Scientist: An exposed phenylalanine sits on a strand of our target, a GIY-YIG nuclease family protein from a Candidatus Aenigmatarchaeota archaeon. Facing it is an 83-residue minibinder.

The target is: MGKGVYALIIKLDKEKTIPVGKLGFITFKPGFYVYAGSAMNSLEKRIQRHFSKTKALHWHIDYFLLHAKPLEARTLEKPKHWECRLARFLEKISDSFIPKFGSSDCKCKSHLFFFQKDPRKSKAFQRKFNNR

The starting binder is: DASEELIRLVAEKGIVDPDEVRRFIRQIRREMRKPGMDERKVRRQIRALFGSLLPAFADDPELRRAVRRAGRAMAREARRRAQ

Computed backbone of the complex, before any changes:
Amino acid sequence: MGKGVYALIIKLDKEKTIPVGKLGFITFKPGFYVYAGSAMNSLEKRIQRHFSKTKALHWHIDYFLLHAKPLEARTLEKPKHWECRLARFLEKISDSFIPKFGSSDCKCKSHLFFFQKDPRKSKAFQRKFNNR
Amino acid sequence: DASEELIRLVAEKGIVDPDEVRRFIRQIRREMRKPGMDERKVRRQIRALFGSLLPAFADDPELRRAVRRAGRAMAREARRRAQ
């Protein structure tokens, strides 16, 4: 897989307070999360890195994934500016979001979105990735 | 002291930015110094920081020991200030 954007689906089993880079200590509700990201070299390598247990902590998502389990990723082979389009779509369908998470490089309110129910069972989510 | 040792070791190993570790420690100590310290919040933050650092250093026993020592020392400091 080359370059594009992705939605990483994540499960957090219990409430956790997590240090998240410059955002400080954030308390996360148990449930499902979707992270919107991009990879301009290799989607496969970027996604593999998220599933790795041993890595340097460079991004906000790295801190979160110390405590939450990545389940799968859905990809779109689109240019980098689609990362923000994906984030805005996820904002519309999610139950809430983590303010300023992963958004230092863009005007999106967040790149991490909370879902009470598994987003993979949402028709809106399915249509976004199944109709690509 | 235990915090200084941890930060020195973190700088040597390079897995986490030592300035971020220092900043979180300062944030926790700032909470401890507040009049009417919120002891539950302080304990939660200590556990969050040091509980995150342990898995980040999974393959380094020296760092893990330093993390545990620093976490215990900070928890003791928090208990003393709560009295």

Colleague: All the structures and binding changes here come from computation, not measurement. Each mutant is built on the best design so far, the baseline, and compared with it.

Scientist: What does A48K do? The binder's A48, in helix 3, rests against target T17 and F25.

Colleague: Predicted binding is much weaker, with no reliable placement of the binder. A long, charged lysine probably cannot fit against that strand.

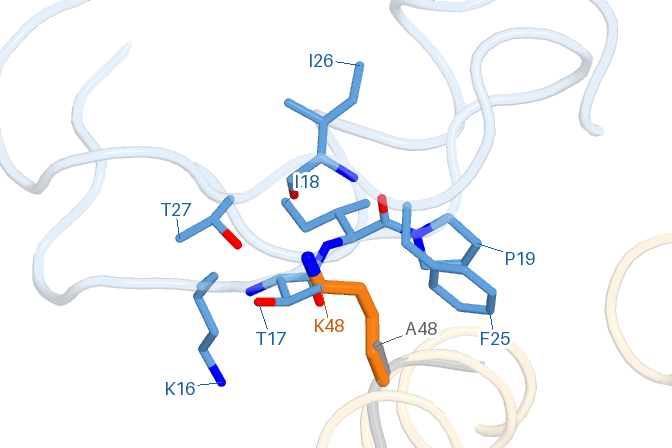
A48K is overlaid on the baseline pose near target T17 and F25, with the old side chain gray, the new one orange and target residues blue. Only one of the repeated predictions is pictured each time, with dashes for its possible hydrogen bonds; some don't hold up in repeat predictions, and the text doesn't count them.

Scientist: And I15F with A56Q? Binder loop residue I15 makes a backbone hydrogen bond with target L57, while A56 in helix 3 grazes target L57 and L66.

Colleague: The pair comes out behind in the prediction. Its pose is uncertain, so contacts cannot explain the loss.

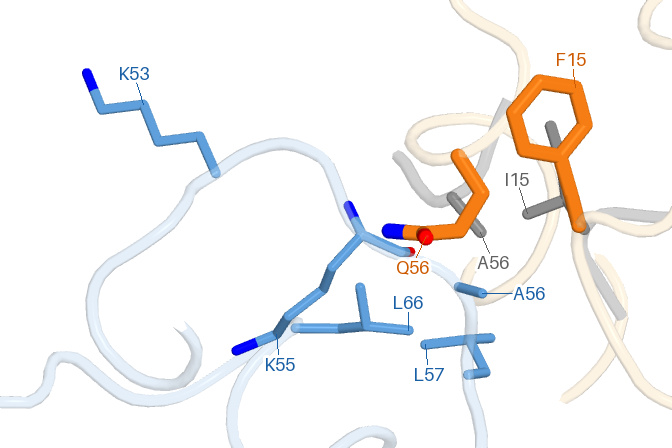
I15F and A56Q are shown with target L57 and L66.

Scientist: What about A48V, at the alanine facing target T17 and F25?

Colleague: Predicted affinity is far lower, and no dependable pose emerges. Since both valine and lysine lose, size is the likely problem.

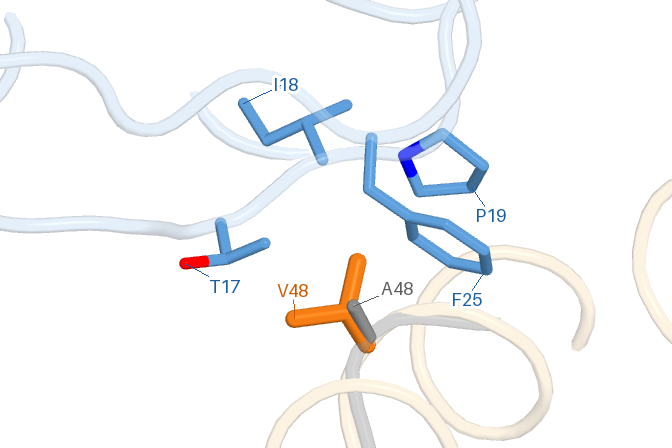
A48V is overlaid on the baseline pose beside target T17 and F25.

Scientist: Suppose A56E alone replaces the alanine skimming target L57 and L66?

Colleague: That mutant is predicted to bind more weakly, without a clear pose. Those leucines may make poor neighbors for a long polar side chain.

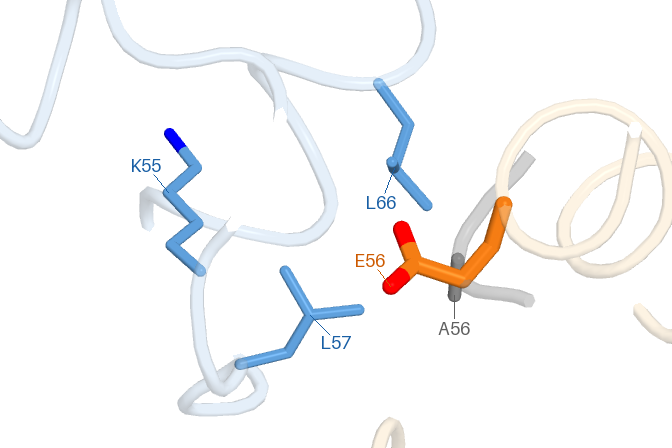
A56E appears with target K55, L57 and L66.

Scientist: How about G51T with S52M in helix 3? G51 brushes target H67, while S52 hydrogen-bonds to it and touches target P19.

Colleague: They are predicted to destabilize the complex greatly, leaving its geometry unclear. Added bulk or the loss of serine's hydroxyl could be responsible.

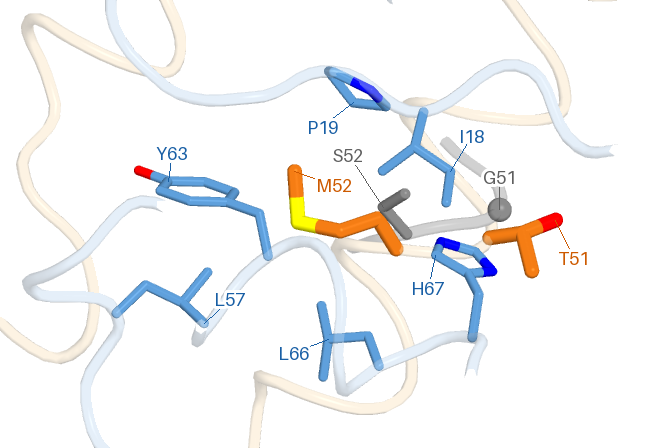
G51T and S52M are shown near target P19 and H67.

Scientist: L49 in helix 3 leans on target F25. What happens with L49F?

Colleague: It falls far behind in the prediction, with no trustworthy pose. Aromatic rings can pair well, but there may be no room here.

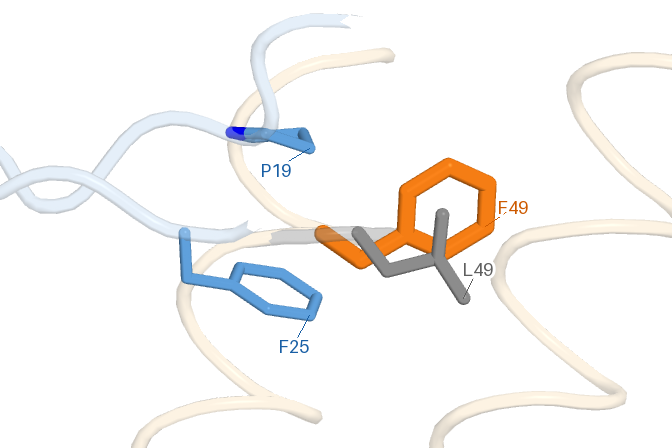
L49F is drawn with target P19 and F25.

Scientist: And I15P with I28V? I15 has the backbone bond to target L57, and I28 in helix 2 contacts target F25.

Colleague: Predicted binding is much weaker, and the docking is uncertain. Proline lacks a backbone NH and valine shortens the reach toward F25, so either might hurt.

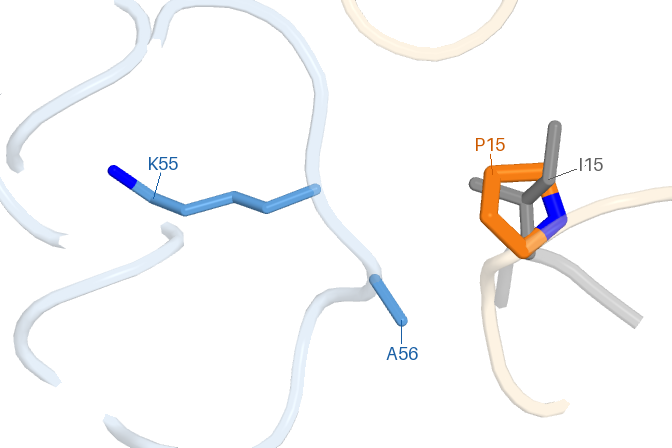
I15P is overlaid on the baseline pose near target K55 and A56.

Scientist: What about Q45L with S52M? Q45 in helix 3 touches target F25, and S52 meets target P19 and H67.

Colleague: Predicted affinity is again far lower, with no settled pose. Both mutants containing S52M lose, which casts suspicion on it, though neither isolates it.

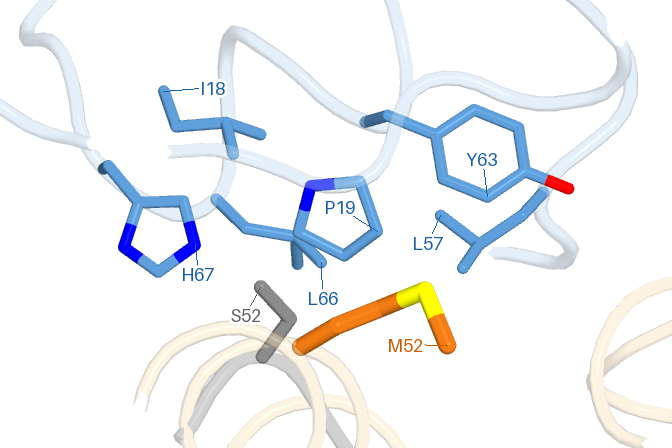
S52M appears among target P19, Y63, L66 and H67.

Scientist: The binder's F24, in helix 2, lies across target P19, V20, G21, G24 and F25. What does F24W do?

Colleague: It is predicted to bind much more tightly and becomes the baseline. W24 contacts target P19, G21, F25 and Y63, and hydrogen-bonds to the G21 backbone. The larger ring probably helps by bridging the target's strands and helix, while offering an NH that phenylalanine lacks.

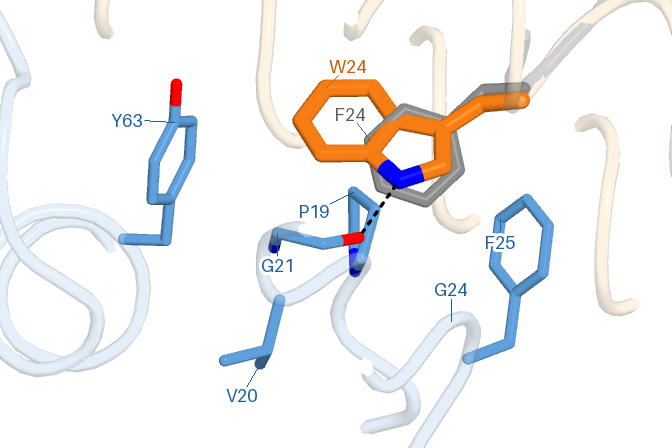
F24W is shown with target P19, G21, F25 and Y63.

Scientist: On that baseline, what about I28K and S52D, where I28 meets target F25 and S52 meets target P19 and H67?

Colleague: The mutant comes out far behind in the prediction and cannot be placed reliably. Burying a charge at either position could be costly.

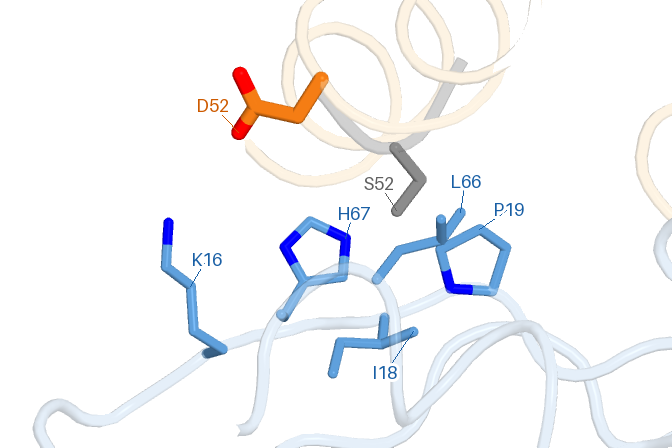
S52D is drawn near target P19 and H67.

Scientist: And Q45M with L49A, both at positions touching target F25?

Colleague: Predicted binding is far weaker. Both still touch F25, and binder Q27 joins them. However, binder E20 loses its hydrogen bond to target Y63, and W24 loses both its bond and its packing with target G21. The binder may have shifted, but neither mutation can be singled out.

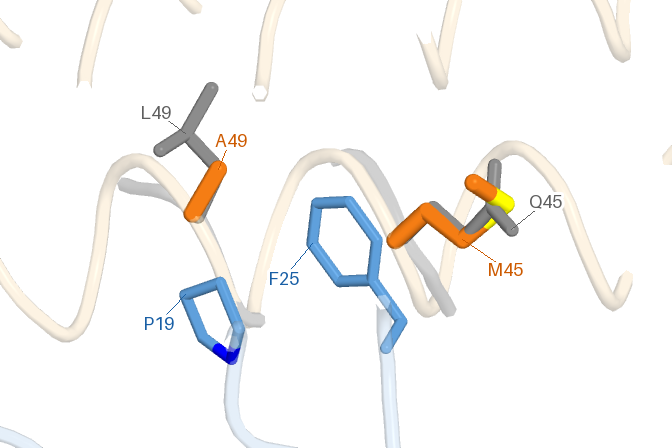
Q45M and L49A appear with target P19 and F25.

Scientist: What about L49A with P55L? L49 contacts target F25, while P55, also in helix 3, has no consistent partner.

Colleague: Predicted affinity is much higher, so both join W24 in the baseline. A49 keeps the F25 contact, binder Q27 gains one, and L55 nestles against target L66 and H67. The E20 and W24 hydrogen bonds disappear, as does binder V16's contact with target L57. Leucine plausibly adds nonpolar packing and suits a helix better than proline, but neither mutation is tested alone.

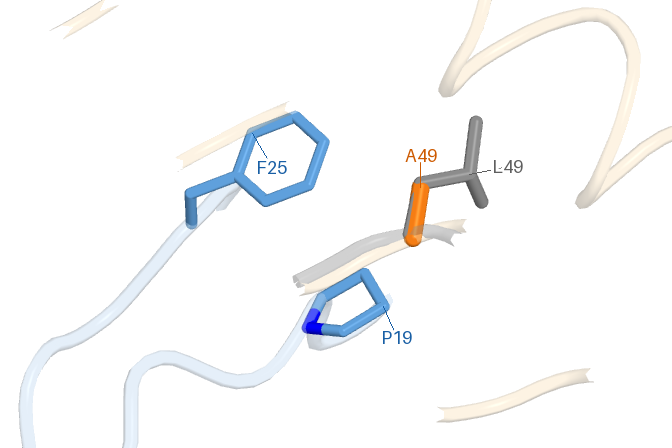
L49A is shown beside target P19 and F25.

Scientist: How do E20D and W24F fare in helix 2? E20 now only grazes target G21 and Y63, and W24 rests on target P19 and Y63.

Colleague: They are predicted to destabilize the complex substantially. D20 hydrogen-bonds to Y63, F24 touches P19, G21 and Y63, and binder V16 moves from target Y63 to L57. Losing tryptophan is the likely cost, given its earlier effect, though D20 may contribute.

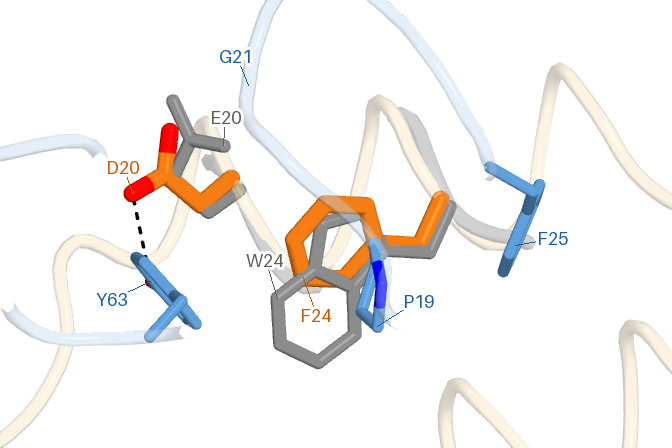
E20D and W24F are drawn with target P19, G21 and Y63.

Scientist: And E20K with Q27L? E20 skims target G21 and Y63, and Q27, further along helix 2, touches target F25.

Colleague: Predicted affinity is lower. Yet K20 lies against G21 and Y63 and hydrogen-bonds to the target's H58 backbone, while L27 still meets F25. Binder R23 and W24 also gain bonds to the target's backbone. V16 again trades Y63 for L57, but the contacts don't clearly explain the loss.

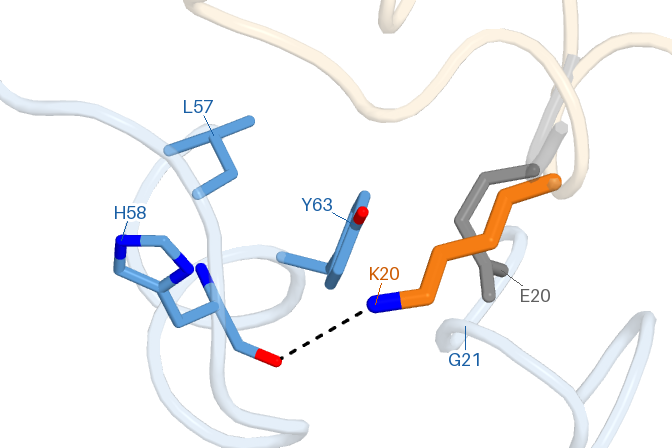
E20K appears with target G21, H58 and Y63.

Scientist: Binder loop residue G14 just brushes the target's A56. What does G14W do?

Colleague: It is predicted to bind much more weakly, with no convincing pose. The loop may need glycine's flexibility or small size.

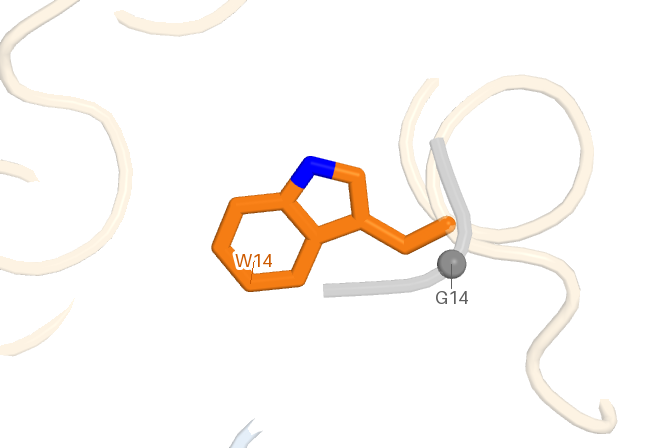
G14W is overlaid on the baseline pose, with no target residue near enough to draw.

Scientist: What about R23A with W24I? In helix 2, R23 touches target K22, and W24 spans target P19 and Y63.

Colleague: Predicted binding is far weaker. A23 makes no lasting contact, and I24 reaches only P19. The binder also loses I15's backbone bond, V16's contact with Y63 and R44's with target T17. Isoleucine may be too small to bridge the site, though R23A could share the blame.

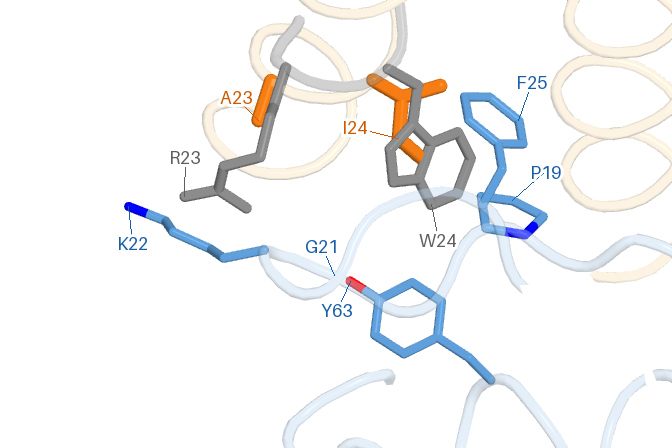
R23A and W24I are shown with target P19, K22 and Y63.

Scientist: And V16F, where the binder's loop meets target Y63?

Colleague: It lands far behind in the prediction. F16 contacts target L57 instead, binder E20 settles against Y63, and I15's backbone bond is lost. The ring probably pushes the loop out of position.

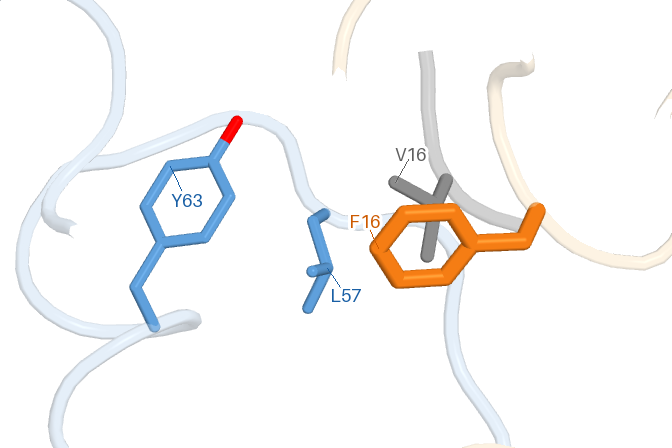
V16F is drawn with target L57 and Y63.

Scientist: The binder's A49 sits against target F25. What happens with A49R?

Colleague: Predicted affinity is much lower, and the pose is unresolved. As with phenylalanine here, bulk is a likely problem, now with a charge to bury.

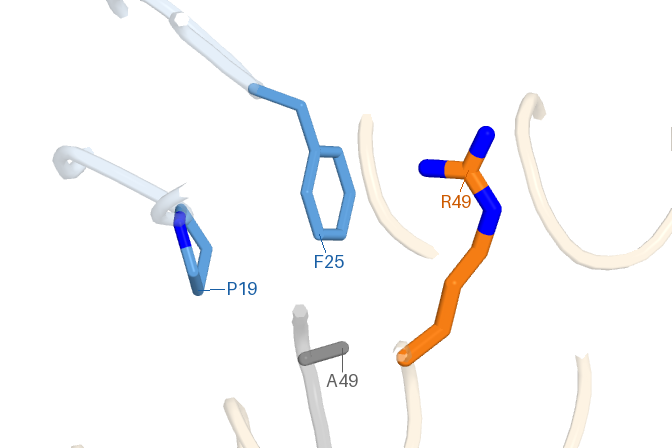
A49R appears beside target P19 and F25.

Scientist: Which design is best overall?

Colleague: The one carrying F24W, L49A and P55L, which is predicted to bind much more tightly than the start and has a confidently modelled interface.

Its sequence is: DASEELIRLVAEKGIVDPDEVRRWIRQIRREMRKPGMDERKVRRQIRAAFGSLLLAFADDPELRRAVRRAGRAMAREARRRAQ

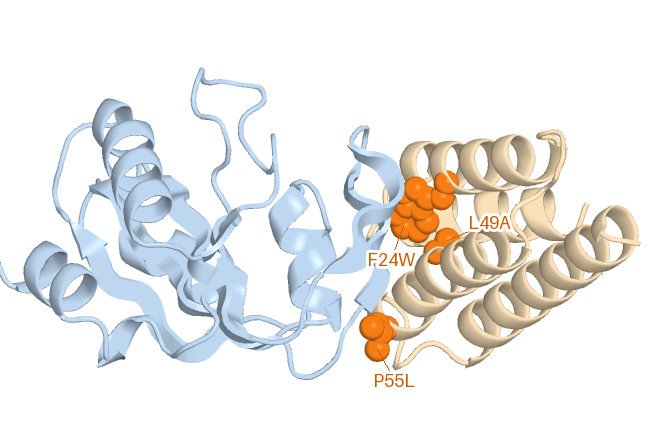
The final complex shows the target in pale blue and the binder in pale orange, with F24W, L49A and P55L as orange spheres.

Scientist: So what does this target want from a binder?

Colleague: The predictions favor tryptophan at binder position 24, bridging target P19 and Y63, and a close fit around target F25 from binder Q27, I28, Q45, A48 and A49. They favor leucine at 55 against target L66 and H67, at least when paired with alanine at 49. They also support keeping a small hydrogen-bonding serine at 52 for H67, and the binder's G14, I15 and V16 loop, which holds the backbone bond to target L57.

They argue against enlarging A48, placing bulky residues at 14, 16 or 49, adding charge beside target F25, or putting glutamate at binder position 56. Extra hydrogen bonds do not ensure stronger predicted binding here, where a snug, largely nonpolar fit seems to matter more.